User: The target is GrlR, a negative regulator of type III secretion from an unclassified Pseudomonas, and the binder is a nanobody.

Target sequence: MSTEKQTVSKIEQSHRGSGSSTITVVTDGHSEGFHANYFSGDRFYIHMEVNSVELRIQYGKRLSDGLNELPAGSFGLEYKSPAGADFDNVTGGTISVTVTGGTFKGELKNVTVTGSGGTATFYGKYDMTV

Starting design: EVQLVESGGGQVETGGSLRLSCQASGSIFSILQLAWFRQRPGKEREFVATIWTSGTGKTYGSSVKGRFTISRDNAKSTVYLQMNSLKPEDTAVYYCYAIDRRGVSWGQGTQVTVSS

A model of the two together, with the target as the first chain:
């Protein structure tokens, strides 16, 4: 094998999307809505944010066309809360994502995530078109 | 623009170990979410491991959990994949993957071959 071949990857700037989210986040019995206004993603991830609040999902595989069911243990999630707490260890729940062309319609079904702020539970939907 | 260069691939016997490295440049490393994916012969790319920007959250694919460890060294702008107890089924091209809020980058891959 030739040692002369170094690989350099190229960032693709075309992953910016548009969409909406209606996701409820429950911490310590307190519910908050997460209504993102910034979206980026592809078949491997979605990043959603509003102000300083961020919700990122790594799907753990390349999503197929149609419905994808992702149980806890197969995907990653990071949530940075309004209070600045960070939740990044998924412990339960499922995410489903339906892919149609450039449209990703997701649902979080009682997803539980632990981190520095304790435990957060997520349920609700997002819709992103790239 | 983030650039990713993998190294550490090669040939190893069943039960052996390898450590893959991926050095990143062209961005502030500490804000990158980093992951490893692999593509086994005749299969689609599949998730291996990810490490979040916080450095504490890690997620592993079910086929590698307990055998592989992802880690990062921000001072060296490098993410690692320690692969132990290797099996022939781990034979694949392993890809480094970085993501920030503006986009993603893939490395070109490094071949790992596990022999009987």
């Amino acid at each position: 094998m030739s040692t002369e071949k170094q690989t350099v990857s190229k960032i693709e700037q075309s992953h910016r999307g548009s969409g909406s989210s209606t996701i409820t986040v429950v911490t310590d019995g307190h519910s908050e809505g997460f209504h993102a206004n910034y979206f980026s993603g592809d078949r491997f991830y979605i990043h959603m944010e509003v102000n300083s609040v961020e919700l990122r999902i790594q799907y753990g595989k390349r999503l197929s066309d149609g419905l994808n069911e992702l149980p806890a243990g197969s995907f990653g999630l990071e949530y940075k809360s309004p209070a600045g707490a960070d939740f990044d260890n998924v412990t339960g729940g499922t995410i489903s994502v339906t892919v149609t062309g450039g449209t990703f319609k997701g649902e979080l079904k009682n997803v539980t995530v632990t981190g520095s702020g304790g435990t957060a539970t997520f349920y609700g939907k997002y819709d992103m078109t790239v | 623009e983030v650039q990713l260069v993998e190294s550490g691939g090669g040939q190893v016997e069943t039960g052996g170990s390898l450590r893959l490295s991926c050095q990143a440049s062209g961005s502030i490393f500490s804000i990158l979410q980093l992951a490893w994916f692999r593509q086994r012969p005749g299969k689609e790319r599949e998730f291996v491991a990810t490490i979040w920007t916080s450095g504490t959250g890690k997620t592993y694919g079910s086929s590698v959990k307990g055998r592989f460890t992802i880690s990062r060294d921000n001072a060296k702008s490098t993410v690692y994949l320690q692969m132990n107890s290797l099996k022939p089924e781990d034979t694949a091209v392993y890809y480094c993957y970085a993501i920030d809020r503006r986009g993603v980058s893939w490395g070109q891959g490094t071949q790992v071959t596990v022999s009987s």

How does this design sit on the target?

Expert: It has no reliable pose. All structures and binding effects here come from computer prediction, not from experiments. Residues are numbered sequentially along each chain, and the template is the best design so far.

User: In the first round, does binding go down after S54M, T56S, Y97I and R102F?

Expert: Yes, predicted binding goes down. The first two swaps lie in CDR2 and the others in CDR3. Neither version settles on the target, so contacts cannot explain the drop.

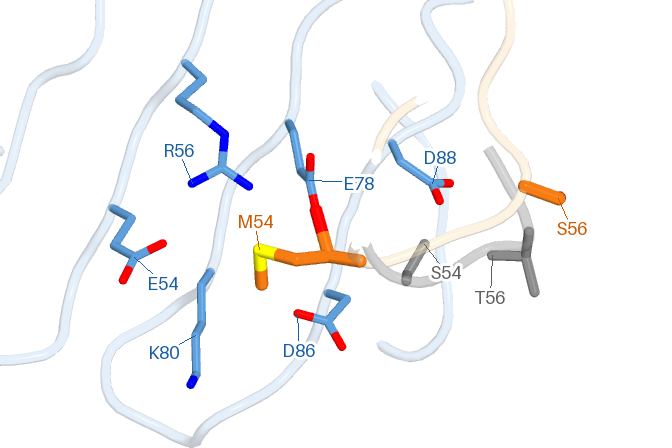
S54M and T56S near target Glu54, Arg56, Glu78 and Asp88, with old side chains gray, new ones orange and target residues blue. These views use one predicted model apiece and draw its polar contacts as dashes; the discussion ignores those that don't recur across predictions.

User: Does R102D outperform the starting design?

Expert: It does in the prediction, and becomes the template. A pose emerges in which CDR3's Asp102 forms a salt bridge with target Arg16 and a hydrogen bond to target Tyr38. The old arginine would probably have repelled Arg16.

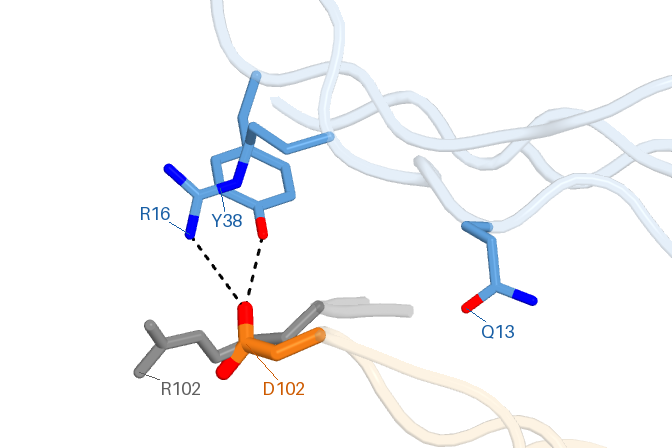
R102D with target Gln13, Arg16 and Tyr38.

User: Is R101Y likely to harm binding?

Expert: Yes, the predicted harm is large. Arg101 in CDR3 lies against the target's Tyr38 and Glu49, bonding to the first through its backbone and pairing charges with the second. With tyrosine the pose is no longer reliable, perhaps partly because that salt bridge cannot form.

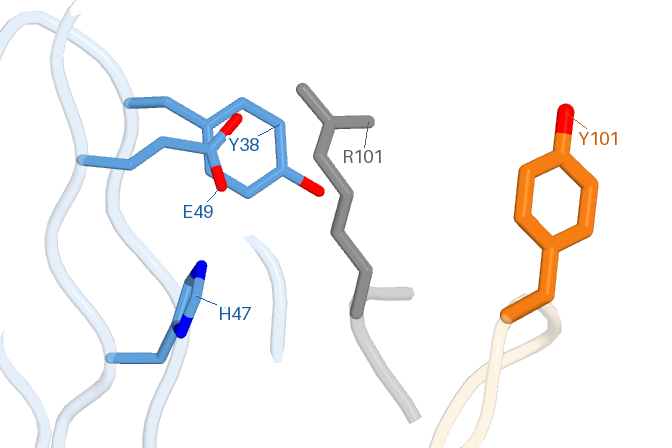
R101Y laid onto the earlier pose, with target Tyr38, His47 and Glu49.

User: What do S54N and V104T do?

Expert: They greatly weaken modelled binding. In the template, Ser54 in CDR2 hydrogen-bonds to target Glu78, and Val104 in CDR3 grazes target Tyr45. The variant has no dependable placement, and either swap could be responsible.

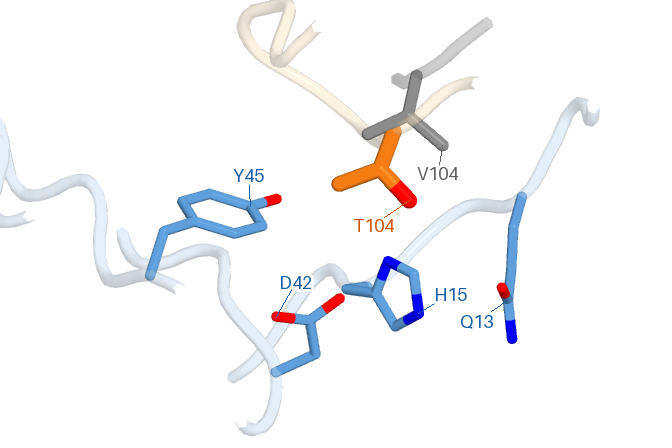
V104T with target Gln13, His15, Asp42 and Tyr45.

User: After T53R, does binding fall?

Expert: No, it is predicted to rise, and the swap is kept. Thr53 in CDR2 has no lasting contact, whereas arginine reaches target Glu54 for a salt bridge, despite the target's positive Arg56 and Lys80 nearby. Binder Ser54 trades its hydrogen bond to target Glu78 for one to Asp88, which binder Thr56 also bonds. These new links seem to outweigh the repulsion.

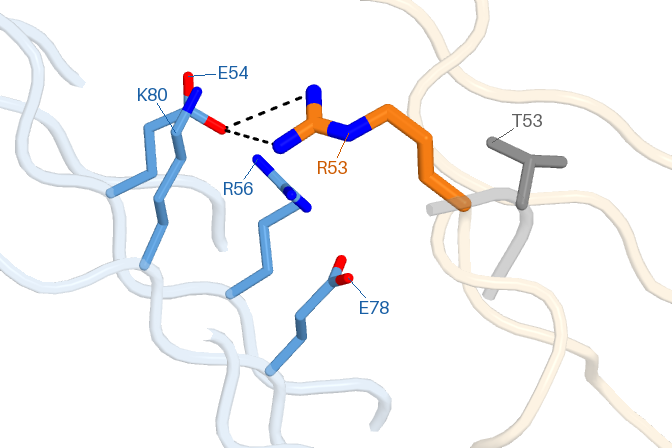
T53R with target Glu54, Arg56, Glu78 and Lys80.

User: Does the variant with R53G, Y97H and R101Y beat the template?

Expert: No, it is computed to underperform badly, with no trustworthy pose. It removes the arginines that pair with target Glu54 and Glu49, and replaces CDR3's Tyr97, which brushes the target around Phe44. R101Y is damaging alone, so this says little about the other swaps.

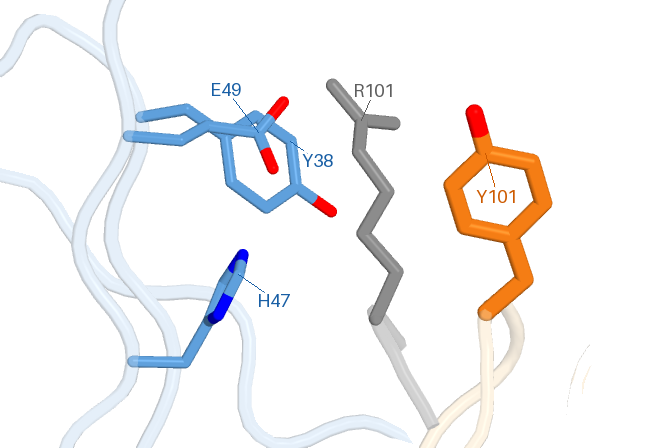
R101Y laid onto the earlier pose, beside target Tyr38, His47 and Glu49.

User: Are I31S, Q33D and V104S likely to be harmful?

Expert: No, together they are predicted to help, and all enter the template. In CDR1, position 31 makes no regular contact either way. Gln33 bonds to target Gln58, while Asp33 instead forms a salt bridge with target Arg56, though close to the negative Glu78. Val104 rests on target His15 and Tyr45; serine keeps Tyr45 and adds hydrogen bonds to target Ser14 and Asp42. Both new polar side chains find partners, but their shares of the gain cannot be separated.

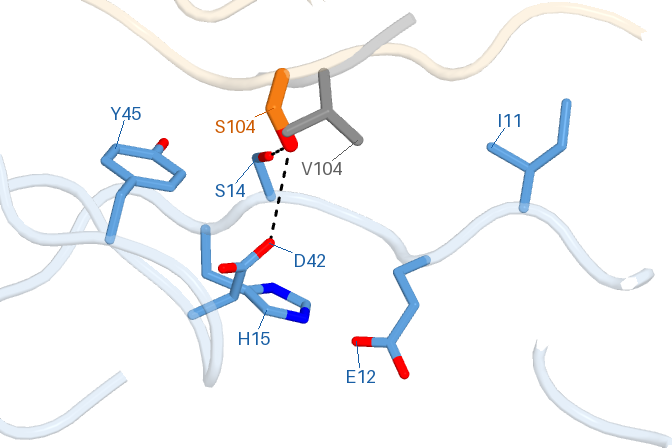
V104S with target Ser14, His15, Asp42 and Tyr45.

User: What is the effect of S54D, R101K and S104T?

Expert: Predicted binding weakens sharply, and the pose becomes uncertain. Aspartate replaces a serine bonded to target Asp88, possibly setting two negative charges together. Lysine keeps Arg101's charge but lacks its flat tip for lying against target Tyr38 and His47. Threonine adds a methyl beside target Ser14 and Asp42. Any of these could contribute.

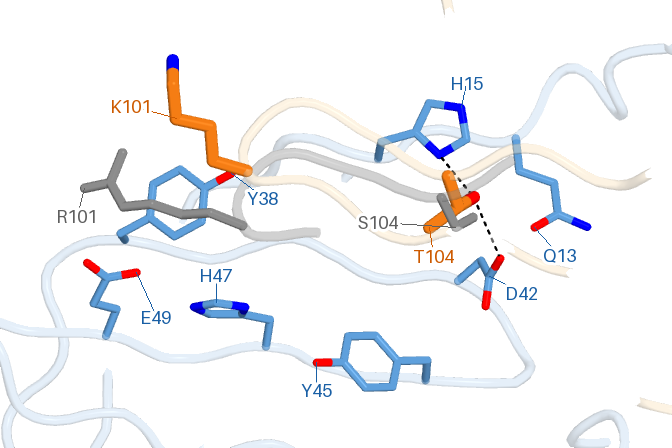
R101K and S104T with target Tyr38, Asp42, Tyr45, His47 and Glu49.

User: Does binding drop after Y97L, D102A and S104F?

Expert: Yes, steeply in the prediction, leaving no clear pose. In the template, Tyr97 leans on target Phe44, Asp102 bonds to target Tyr38, and Ser104 bonds to target Ser14 and Asp42. None of the new side chains can hydrogen-bond, which may matter, but no single swap can be blamed.

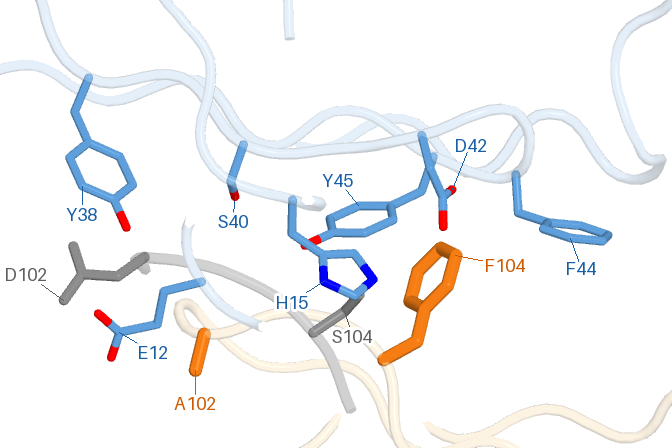
S104F and D102A with target Tyr38, Ser40, Asp42, Phe44 and Tyr45.

User: Does S104T alone outperform the template?

Expert: No, its predicted binding is weaker. Threonine keeps the bond to target Asp42 and the contact with Tyr45, but merely rests against target Ser14, where serine makes a hydrogen bond. The extra methyl probably hinders the hydroxyl's placement.

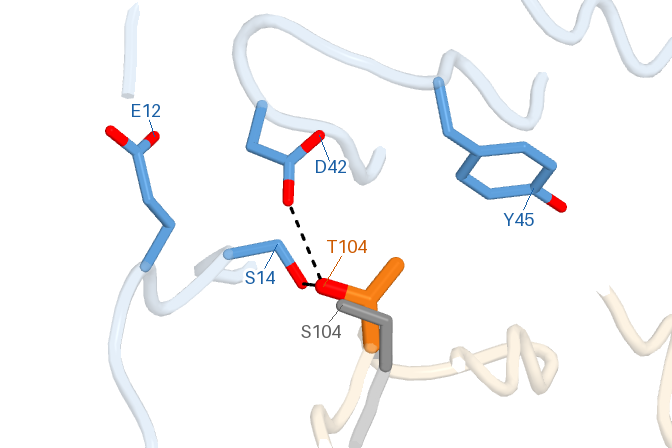
S104T with target Glu12, Ser14, Asp42 and Tyr45.

User: Are R101F and G103F likely to hurt?

Expert: Yes, they are expected to. Phe101 retains the backbone hydrogen bond to target Ser40, but loses arginine's salt bridge with Glu49 and its packing on Tyr38 and His47. Next along CDR3 from Asp102, Gly103 only skims the target, while Phe103 rests on target Glu12, apparently without making up the loss. A pose survives here, so the missing salt bridge cannot fully explain the result with tyrosine.

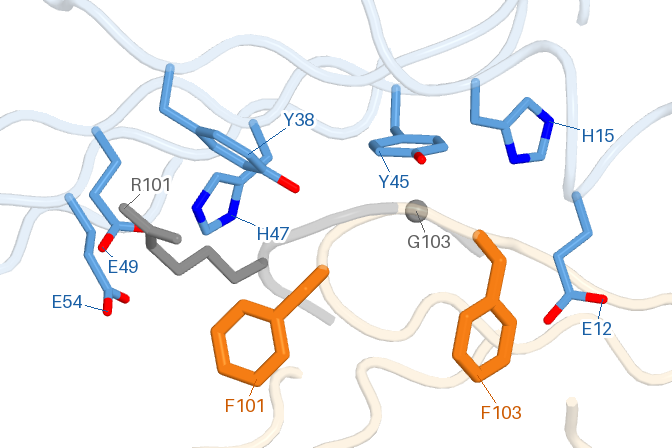
R101F and G103F with target Glu12, Tyr38, His47 and Glu49.

User: What does I99Q do to binding?

Expert: It weakens it in the model. Like isoleucine, glutamine at this CDR3 position packs against target Tyr45 and Gln58, and it even adds a hydrogen bond to Gln58. However, binder Ser104 loses touch with Tyr45. The new bond may not repay the cost of burying a polar group.

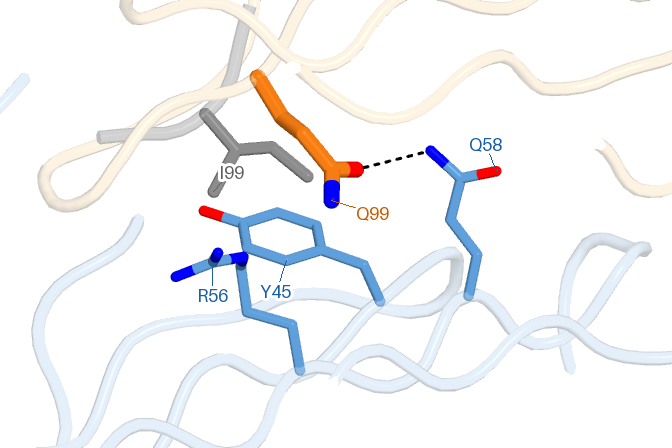
I99Q with target Tyr45, Arg56 and Gln58.

User: Does binding go down after G57A?

Expert: Yes, as predicted, it declines. Gly57 in CDR2 makes a backbone hydrogen bond to target Asp88, whereas alanine only touches that residue, and binder Thr56 loses its bond there too. Binder Arg53 gains a salt bridge with target Glu78, but the loop seems to need glycine's flexibility to wrap around Asp88.

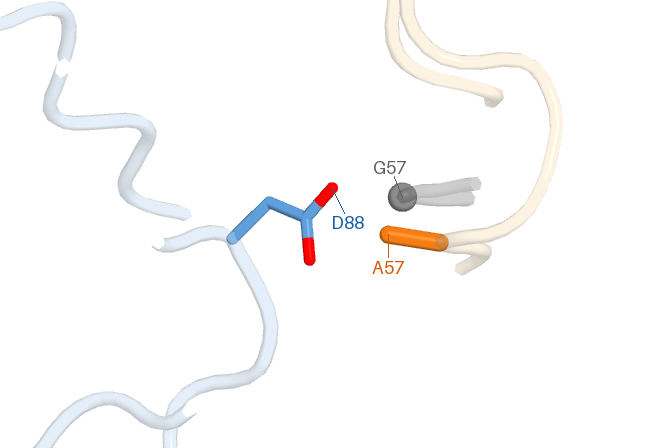
G57A with target Asp88.

User: Does combining I28T, L32Y, I99V and D100N beat the template?

Expert: It does in the prediction, and all four are carried forward. The CDR1 positions, 28 and 32, have no stable contact before or after. In CDR3, Val99 keeps target Tyr45 but leaves Gln58, and Asn100 brushes target Ser14, Ser40 and Tyr45, where aspartate has no steady partner. Binder Asp33 and Arg53 gain hydrogen bonds to Tyr45, while binder Ser54 and Asp102 lose theirs to target Asp88 and Tyr38. With so much shifting, the contacts single out no cause.

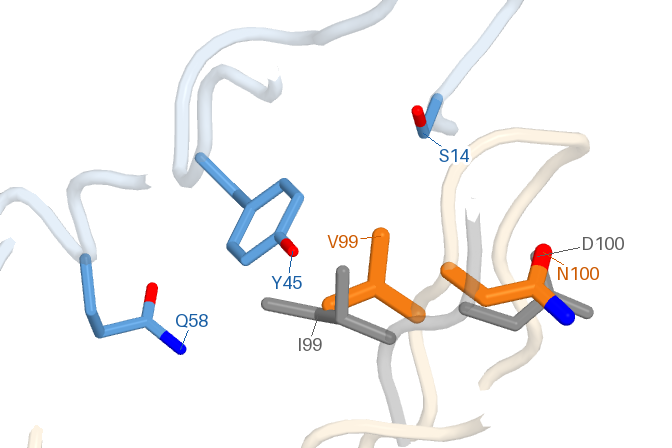
I99V and D100N with target Ser14, Tyr45 and Gln58.

User: Are T50L and W52F likely to be harmful?

Expert: No, these CDR2 swaps are predicted to be beneficial and are kept. Leu50 retains threonine's contact with target Gln58 and also reaches Gly76. Phe52 covers nearly the same target patch as tryptophan: Arg56, Gln58, Gly76, Leu77 and Glu78, but not Ile57. Binder Leu34 and Ile51 gain backbone hydrogen bonds to Gln58, suggesting that the pair lets the nanobody sit closer.

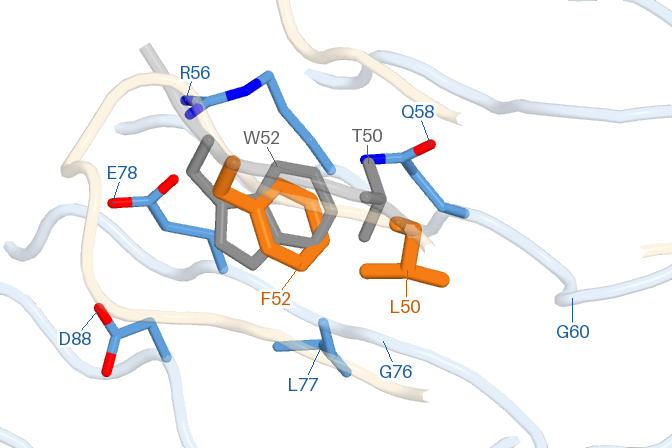
W52F and T50L with target Arg56, Gln58, Gly76, Leu77 and Glu78.

User: Which design is best overall?

Expert: That last one, with far better predicted binding than the start and a confidently modelled interface.

Final design: EVQLVESGGGQVETGGSLRLSCQASGSTFSSYDLAWFRQRPGKEREFVALIFRSGTGKTYGSSVKGRFTISRDNAKSTVYLQMNSLKPEDTAVYYCYAVNRDGSSWGQGTQVTVSS

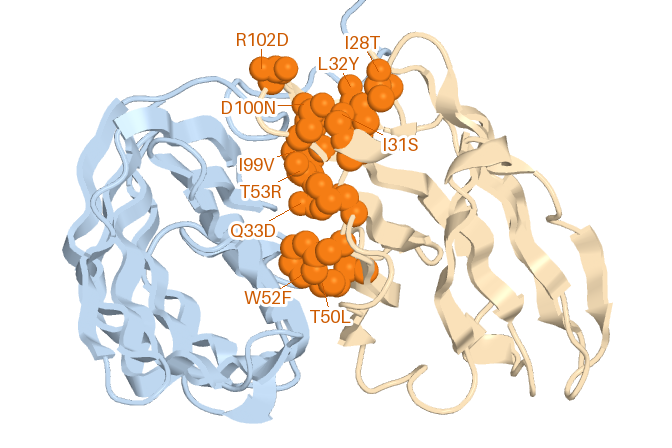
The whole final complex, with the target pale blue, the binder pale orange and side chains that differ from the start as orange spheres.

User: What does this target want from a binder?

Expert: The predictions favor a mix of nonpolar packing and well-placed polar groups across its strands. In CDR3, they favor Arg101 against target Tyr38, His47 and Glu49, a small hydroxyl at 104 by target Ser14, and a nonpolar residue at 99 on target Tyr45. Aspartate is preferred to arginine at 102, although it is not among the final contacts.

In CDR2, the best design has hydrophobic Leu50 and Phe52 over target Gln58 and Gly76, with Ser54, Thr56 and Gly57 hydrogen-bonding to target Asp88. Binder Arg53 and Asp33 both bond to target Tyr45, and Asp33 pairs with target Arg56. The binder's aromatic Phe37, Tyr97 and Trp106 gather around target Phe44.

The predictions argue against aromatics at 101, extra bulk at 57 or 104, and glutamine at 99, even though it adds a hydrogen bond.